A binder for this site had to satisfy a chemically mixed surface, where hydrophobic side chains lay beside strand backbone that could accept and donate hydrogen bonds, with acidic and basic groups in the surrounding loops. The target was a SWIM zinc finger protein from Actinoplanes, or possibly one domain of it, and the binder was a 91-residue minibinder. All the structures and binding effects described here were computed, and none was measured in a laboratory.

Target sequence: MAVLIDVAAFRGSVPAEITEAAERLLDLGDVADPEPVGGGARAVVTDGASRFEPWVGVVDRAFTGDCDCPADPGDDGLCVHAVAVALAAFEDGIRFAAAGIPHGEDTTEPGRADLRRAAEALDPRELTGLVIEQALRDPLFAARLLDAGAERSGD

Starting binder sequence: SGYLMYIFEGGSDEQYEELMRLDLKDENGNPVAHLNIEVKNKETGEVKEFEATADGDDEDKAIAELEAFFDENKDDISEEMRKSFLEFMAQ

The predicted pose of the binder on its target:
């Protein structure tokens, strides 16, 4: 099940100071086109010399942001960058996954901690095999893998 | 203070279109369950509006009250809207 978010209600839920800063980023063209990801939306946001990649979506009946910026409030709300992506997503008519599978294990992207735990449970051969298979499917991942390997070799 | 209002678009047939708005907090941030459902006749443009509110401090009780609201209006509001509400609340 997917829902739209009422933009007026969303604006009313955010401090005006944050909304105004987010709108300035939008007006400057500093918010890339949002893309549907993981049942929500993600975009690159340029803020001065920095670039961030916030995600926004509905988690446990709450509209939630996850941003890599230093000011990310975590569970306490949305940062300026997340609000900017949300407003852009609403304008584009992006729908948000809202009706979940009763158990949340298979509803969204796995978290960093989940991925670390799974990778640490594999022996090195199993892990290497998975990395190679992914690199064979994804040329960008392959290039990053080869670059990382070269960095470690010092060549 | 603002609340997120979730908008569900109904599985309309050729003659009707449904829109459900659900608020889970009131203007003071207190838990509620407020439904507003609009049913538009596509041929005439006429809109019927149905509204219900339940206290949000006991979620199971609120769901039961709103299920009674869907039952009372089953001739006008689709089962798809009722199912969408129940699935959203079951998270």
């Amino acid at each position: 099940m997917a829902v739209l978010i009422d933009v007026a209600a969303f604006r009313g839920s955010v401090p005006a100071e944050i909304t105004e800063a987010a709108e300035r980023l939008l007006d400057l063209g500093d918010v890339a086109d949002p893309e549907p990801v993981g049942g929500g939306a993600r975009a690159v946001v340029t803020d001065g010399a920095s670039r961030f990649e916030p995600w926004v979506g509905v988690v446990d009946r709450a509209f939630t942001g996850d941003c890599d910026c230093p000011a990310d409030p975590g569970d306490d709300g949305l940062c300026v960058h997340a609000v900017a992506v949300a407003l852009a997503a609403f304008e584009d008519g992006i729908r948000f996954a809202a009706a979940g599978i009763p158990h949340g294990e298979d509803t969204t992207e796995p978290g960093r901690a989940d991925l670390r735990r799974a990778a640490e449970a594999l022996d090195p051969r199993e892990l290497t095999g998975l990395v190679i298979e992914q690199a064979l499917r994804d040329p960008l991942f392959a290039a990053r893998l080869l670059d990382a390997g070269a960095e470690r070799s010092g060549d | 203070s603002g609340y997120l209002m979730y908008i569900f678009e109904g599985g309309s047939d050729e003659q009707y279109e449904e829109l459900m708005r659900l608020d889970l907090k009131d203007e003071n941030g207190n838990p509620v369950a407020h439904l507003n459902i609009e049913v538009k006749n596509k041929e005439t443009g006429e809109v019927k509006e149905f509204e219900a509110t339940a206290d949000g401090d006991d979620e199971d009780k609120a769901i039961a009250e709103l299920e009674a609201f869907f039952d009372e209006n089953k001739d006008d509001i689709s089962e798809e809207m009722r199912k969408s509400f129940l699935e959203f609340m079951a998270q």

In the starting model, the binder's first strand and the loop leading into it ran alongside the target's N-terminal strand, with backbone hydrogen bonds to target Leu4 and Asp6. The binder's C-terminal residues gathered near target Arg61 and Ala98. A script chose the mutations, all in the binder, and each mutant was compared with the parent, meaning the best design up to that point.

The first mutant was Leu4Pro/Met5Arg. Leu4 had only grazed target Ala9, Phe10, Ser13 and Phe63, while Met5 lay against target Asp6 and shared a backbone hydrogen bond with it. The predicted effect was positive, and this became the parent. Pro4 settled against target Ile5 and Phe63, and Arg5 kept both contacts with Asp6. Proline may have stiffened the loop, and arginine plausibly suited its acidic neighbor, but their contributions could not be separated.

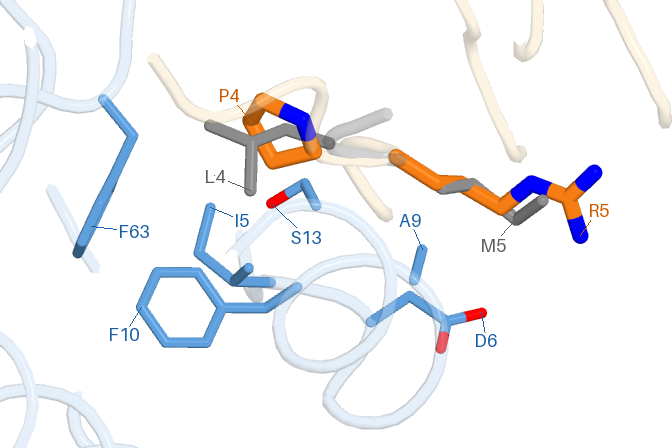
Leu4Pro/Met5Arg near target Ile5, Asp6 and Phe63, with old side chains in gray, new ones in orange and target residues in blue. Each close-up shows one of several predicted models, with close polar atoms joined by dashes; the text counts only contacts that most of the models share.

Tyr6Val/Glu87Gln/Phe88Ile changed two aromatic residues and an acid. Tyr6 had rested on target Ile5 and Val58 and hydrogen-bonded to the backbone of Arg61 and Phe63. Phe88 had contacted target Met1, Arg61 and Ala98, and Glu87 had brushed Met1. The mutant ranked far worse and could not be reliably placed on the target. Losing two rings and a hydroxyl probably removed too much of the interface.

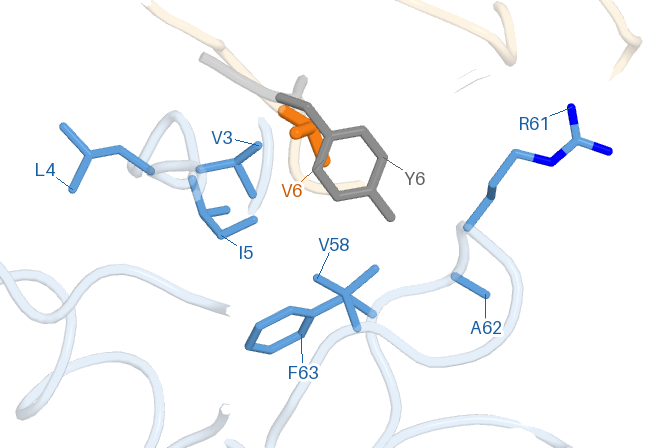
Tyr6Val, overlaid on the parent's pose, near target Ile5, Val58, Arg61 and Phe63.

In Tyr3His/Leu24Met/Glu87Arg, the old Tyr3 had no consistent partner, Leu24 leaned on target Arg61, and Glu87 skimmed target Met1. This was a poorer predicted binder. His3 came faintly into contact with target Ala9 and Ser13, Arg87 stayed marginal at Met1, and Met24 only grazed Arg61. The looser contact with Arg61 was one possible cause.

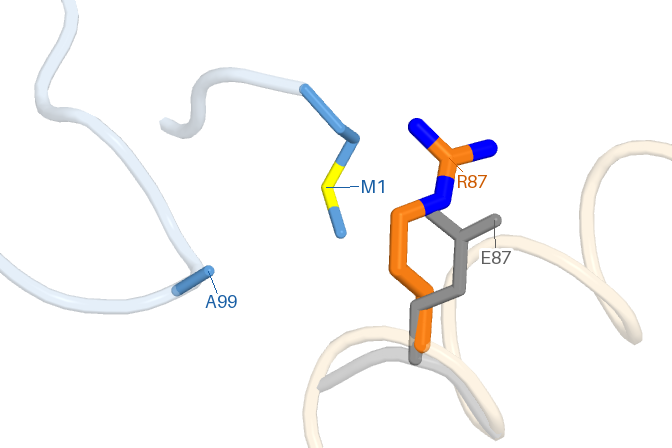
Glu87Arg beside target Met1 and Ala99.

Pro4Leu/Arg5Ala/Phe8Ile replaced the proline at target Ile5 and Phe63, the arginine at target Asp6, and a ring lying over target Met1 and Val3. The combination was computed to be unfavorable. Leu4 moved to target Ala62, Ala5 retained the Asp6 contacts, and Ile8 reached Val3 but not Met1. New contacts elsewhere, including a salt bridge from binder Arg21 to target Asp6, apparently did not offset the lost hydrophobic packing.

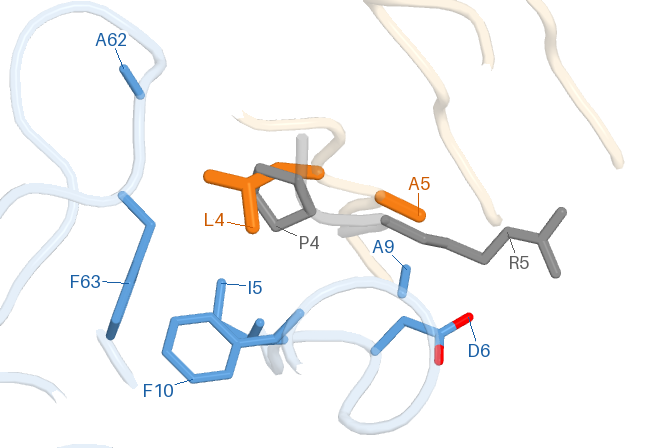
Pro4Leu/Arg5Ala near target Ile5, Asp6, Ala62 and Phe63.

Phe8Ser altered only that ring over target Met1 and Val3. Its predicted effect was strongly negative, and no dependable binding pose emerged. A small polar side chain could hardly cover two nonpolar ones, so position 8 probably needed hydrophobic bulk.

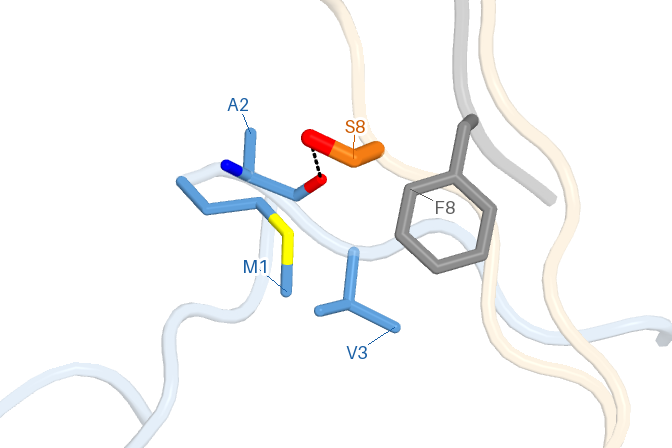
Phe8Ser beside target Met1, Ala2 and Val3.

Tyr3Arg/Glu9Asn paired a change at the unengaged Tyr3 with one at Glu9, which had touched target Leu4 and formed a salt bridge with target Arg95. It ranked worse than the parent. Arg3 made only glancing contact with target Ala9 and Ser13, while Asn9 hydrogen-bonded to Arg95 and no longer reached Leu4. Trading a long, charged side chain for a short, neutral one may have been the cost.

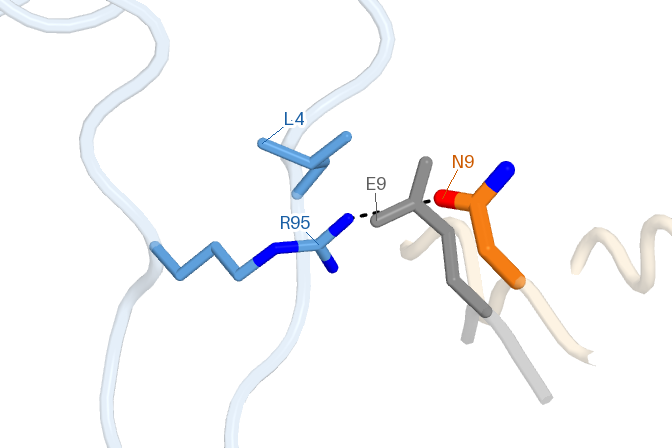
Glu9Asn beside target Leu4 and Arg95.

Next came Arg5His/Glu59Gln/Met89Asp. Arg5 had sat against target Asp6, while the other two engaged target Arg61, Glu59 through a salt bridge and Met89 through a backbone hydrogen bond. The result was a much poorer predicted binder, with no trustworthy placement. Weakened charge pairing at both Asp6 and Arg61 was a reasonable suspect, though no single mutation could be blamed.

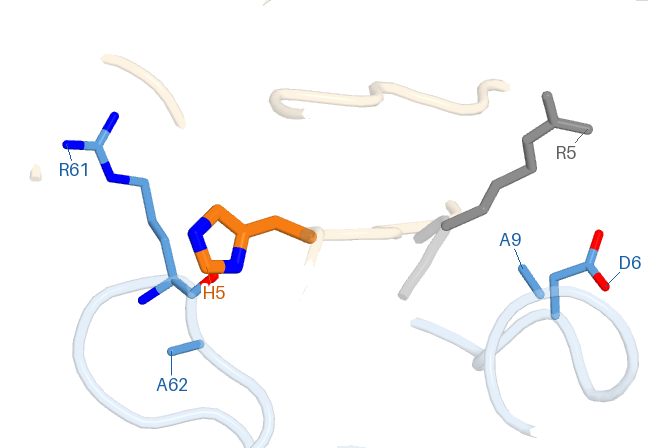
Arg5His, overlaid on the parent's pose, near target Asp6, Ala9 and Arg61.

Gln91Ile changed the binder's C-terminal residue, which had contacted target Arg61 and Ala99 and hydrogen-bonded to the Ala99 backbone. It was computed to be highly unfavorable. The binder shifted on the target, with Ile91 resting against Ala98 and binder Tyr6 picking up target Arg61. The penalty may have reflected that shift, but the local contacts did not explain its size.

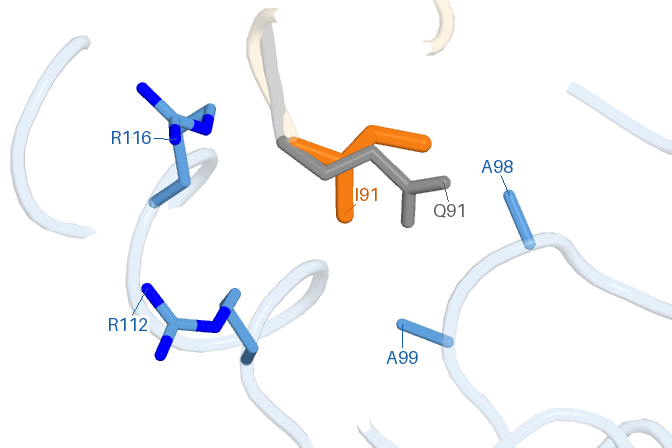
Gln91Ile near target Ala98 and Ala99, with the parent binder overlaid on the new pose.

Near the other terminus, Gly2Asn added a side chain where glycine had scarcely reached target Ser13. This mutant ranked better and became the parent. Asn2 lay against target Leu78 and made a backbone-to-backbone hydrogen bond with Phe63, and binder Tyr6 gained contact with target Arg61. Replacing the flexible glycine seemed to have helped secure the N-terminal loop.

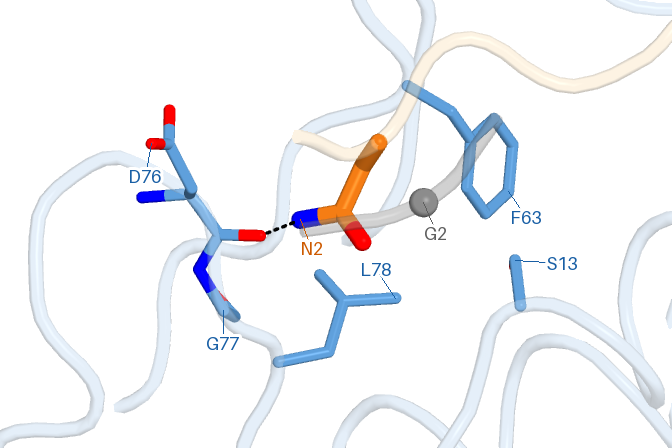
Gly2Asn near target Ser13, Phe63 and Leu78.

Asn2Met/Val32Leu/Glu87Asp changed that asparagine at target Phe63 and Leu78, along with Val32, which had no regular target contact, and Glu87, at the fringe of target Met1. The predicted effect was positive, and all three mutations were carried forward. Met2 kept the backbone bond and nestled among target Phe10, Val14, Phe63 and Leu78. Binder Ser1 gained contact with target Thr64 and a backbone bond to Gly77, while Leu32 and Asp87 stayed as peripheral as their predecessors. A flexible nonpolar side chain filling a hydrophobic pocket was the likeliest explanation, although Asn2Met was not tested alone.

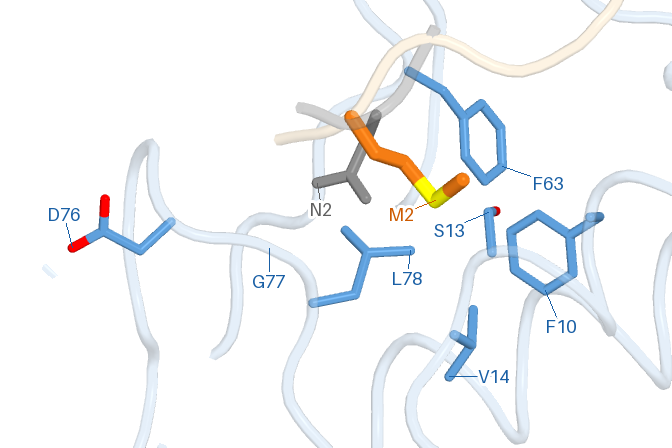
Asn2Met among target Phe10, Val14, Phe63 and Leu78.

Ile7His/Glu9Asp fell within the first strand. Ile7 had shared a backbone hydrogen bond with target Leu4 and leaned on Leu4 and Asp6, while Glu9 paired with target Arg95. The pair was computed to be unfavorable. His7 kept those contacts and added a hydrogen bond to Asp6, and Asp9 preserved the salt bridge. However, binder Arg5 lost the salt bridge it had by then formed with target Asp6, and Tyr6 lost its packing against target Arg61. The new bond may have come at its neighbors' expense.

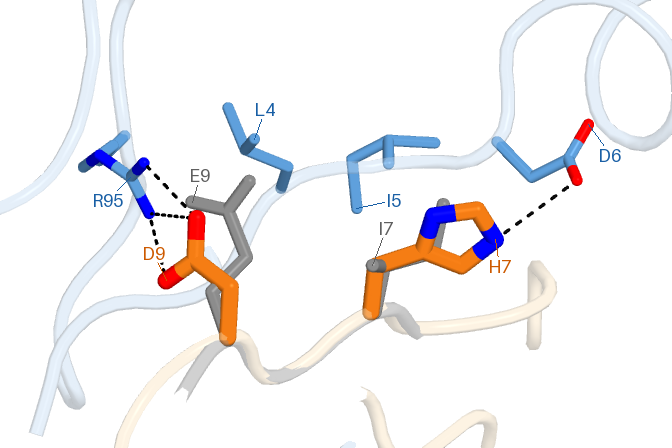
Ile7His/Glu9Asp near target Leu4, Asp6 and Arg95.

Leu24Lys replaced the leucine that rested against target Arg61. It ranked far worse, and the model found no convincing pose. Leucine could cover the aliphatic part of the arginine, whereas lysine probably brought a repelling positive charge close to it.

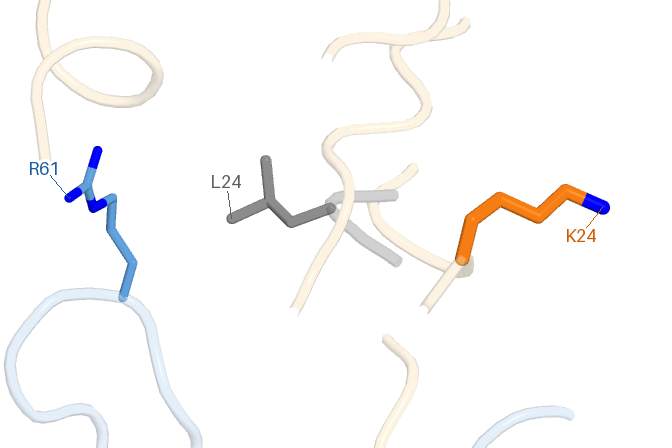
Leu24Lys, overlaid on the parent's pose, beside target Arg61.

Tyr6Gln changed a residue that now touched target Val3, Ile5, Val58 and Arg61 and hydrogen-bonded to the backbone of Arg61 and Phe63. The predicted effect was negative, and by a wide margin. Gln6 retained Val3, Ile5 and the Arg61 backbone bond, but gave up the rest. The N-terminal loop also rearranged, and binder Met2 lost its packing against target Phe63. Hydrogen-bonding ability alone apparently could not replace the ring's reach and surface.

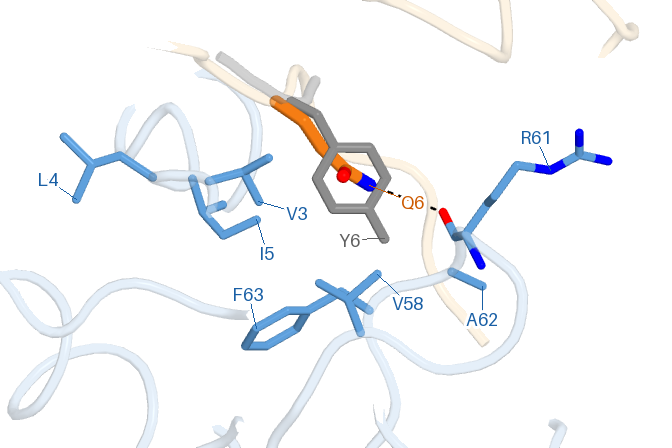
Tyr6Gln near target Val3, Ile5, Val58, Arg61 and Phe63.

Met2Arg/Tyr6Ile/Ser84Asp altered the same tyrosine, the methionine in the pocket around target Phe63, and a serine touching target Met1. It was a far poorer predicted binder. Arg2 made no lasting contact, Ile6 reached only target Val3, and Asp84 stayed against Met1. Binder Ser1 also let go of target Thr64 and Gly77. A charge was probably ill suited to the nonpolar pocket, and isoleucine offered neither tyrosine's length nor its hydroxyl.

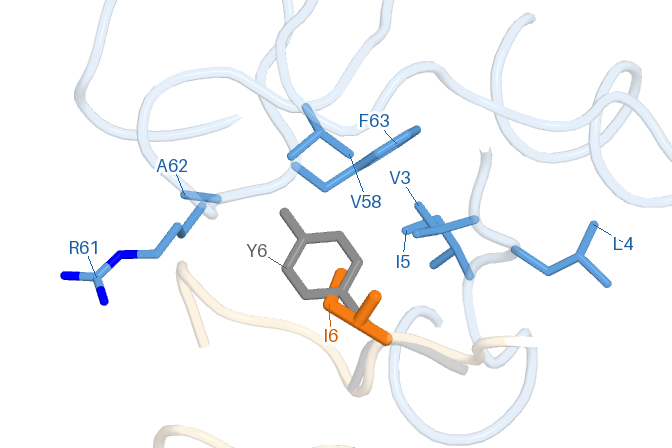
Tyr6Ile near target Val3, Ile5, Val58 and Arg61.

Met2Ala/Arg5Gly/Ile7Glu replaced the pocket methionine, the arginine paired with target Asp6, and the isoleucine against target Leu4 and Asp6. This was computed to be strongly unfavorable. All three positions kept their backbone hydrogen bonds but lost their side-chain contacts, and binder Tyr6 came away from target Val58. Backbone pairing by itself seemed insufficient, and Glu7 may also have been repelled by Asp6.

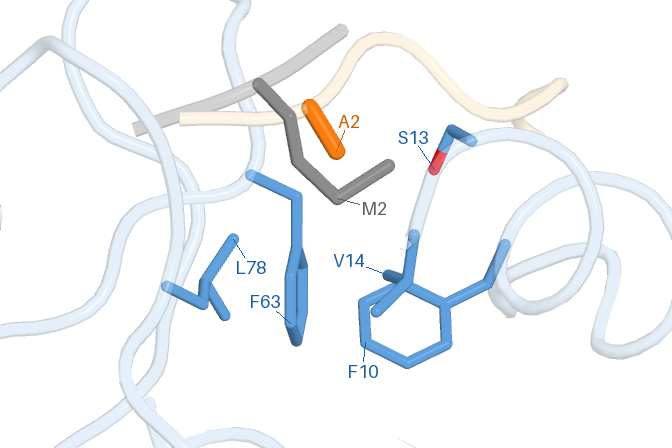
Met2Ala near target Phe10, Val14, Phe63 and Leu78.

Asp87Gln changed a helix residue that had only brushed target Met1. The predicted effect was essentially neutral, and the parent was retained. Gln87 made fuller contact with Met1, but added packing at this edge of the interface appeared to count for little.

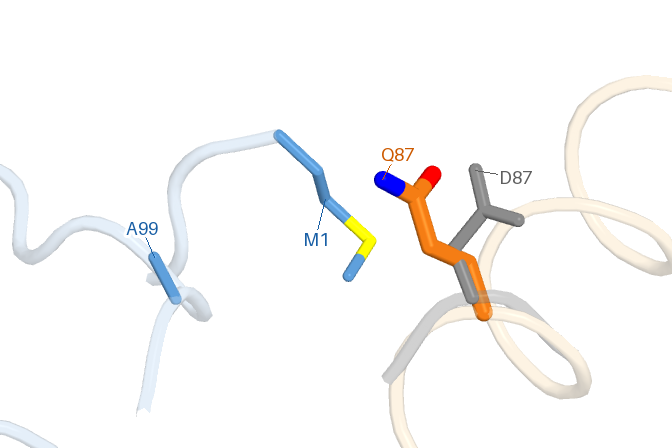
Asp87Gln beside target Met1 and Ala99.

Gln91Val returned to the C terminus, where glutamine now touched target Asp60, Arg61 and Ala98 and hydrogen-bonded to the Ala98 backbone. It ranked about level with the parent and was not adopted. Val91 lay against target Ala98 and Ala99, and its backbone hydrogen-bonded to Arg61. The glutamine amide therefore seemed dispensable here. Why valine was tolerated when the similar isoleucine had fared so badly was unclear, though the parents differed.

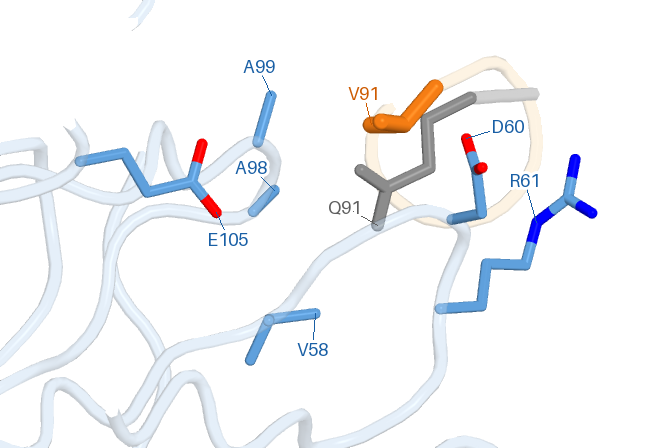
Gln91Val near target Asp60, Arg61, Ala98 and Ala99.

Pro4Gln/Arg5His/Asp87Trp replaced the proline at target Ile5 and Phe63, the arginine at target Asp6, and the aspartate near target Met1. The mutant ranked much worse and yielded no reliable complex. Losing the proline's packing and the arginine's salt bridge may have loosened the loop, but the bulky tryptophan could also have contributed.

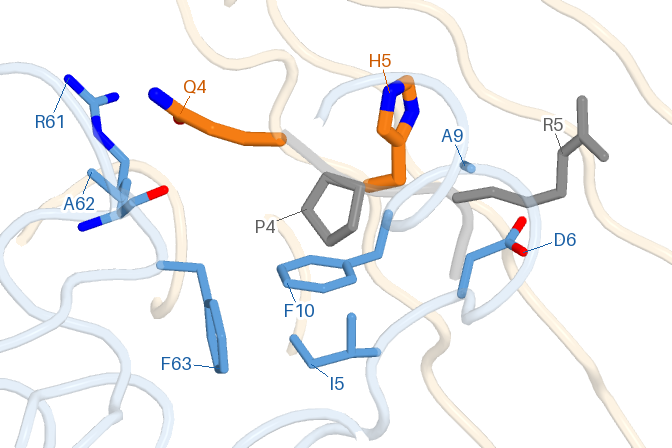
Pro4Gln/Arg5His near target Ile5, Asp6 and Phe63.

The best design overall was thus the Asn2Met/Val32Leu/Glu87Asp mutant, which differed from the start by Gly2Met/Leu4Pro/Met5Arg/Val32Leu/Glu87Asp. It was a far better predicted binder than the starting design, and its interface was modelled with confidence.

Final binder sequence: SMYPRYIFEGGSDEQYEELMRLDLKDENGNPLAHLNIEVKNKETGEVKEFEATADGDDEDKAIAELEAFFDENKDDISEEMRKSFLDFMAQ

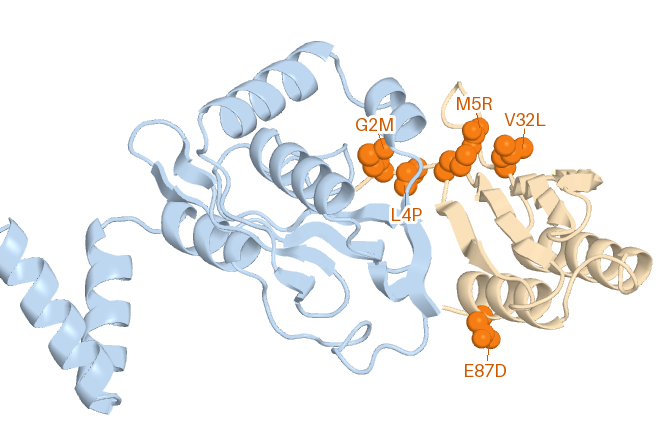
The final complex, with the target in pale blue, the binder in pale orange and the side chains that differ from the start as orange spheres.

The predictions favored a binder whose N-terminal loop and first strand combined backbone hydrogen bonds to target Leu4, Asp6 and Phe63 with well-matched side chains. Single mutations gave the firmest support to tyrosine at binder position 6, spanning target Val3, Ile5, Val58 and Arg61, to a large hydrophobe at 8 over target Met1 and Val3, and to leucine rather than a positive charge at 24, beside target Arg61.

Combined mutations pointed, less directly, to methionine at 2 in the pocket of target Phe10, Val14, Phe63 and Leu78, proline at 4, arginine at 5 for target Asp6, isoleucine at 7 and glutamate at 9 for target Arg95. Binder Glu59 and Phe88 completed the surroundings of target Arg61, although neither was varied alone. Position 87 accepted an acid or an amide, and 91 accepted glutamine or valine, with isoleucine disfavored. Above all, the predictions argued against shrinking the aromatic side chains, putting charge into the hydrophobic pocket, or placing a cation next to target Arg61.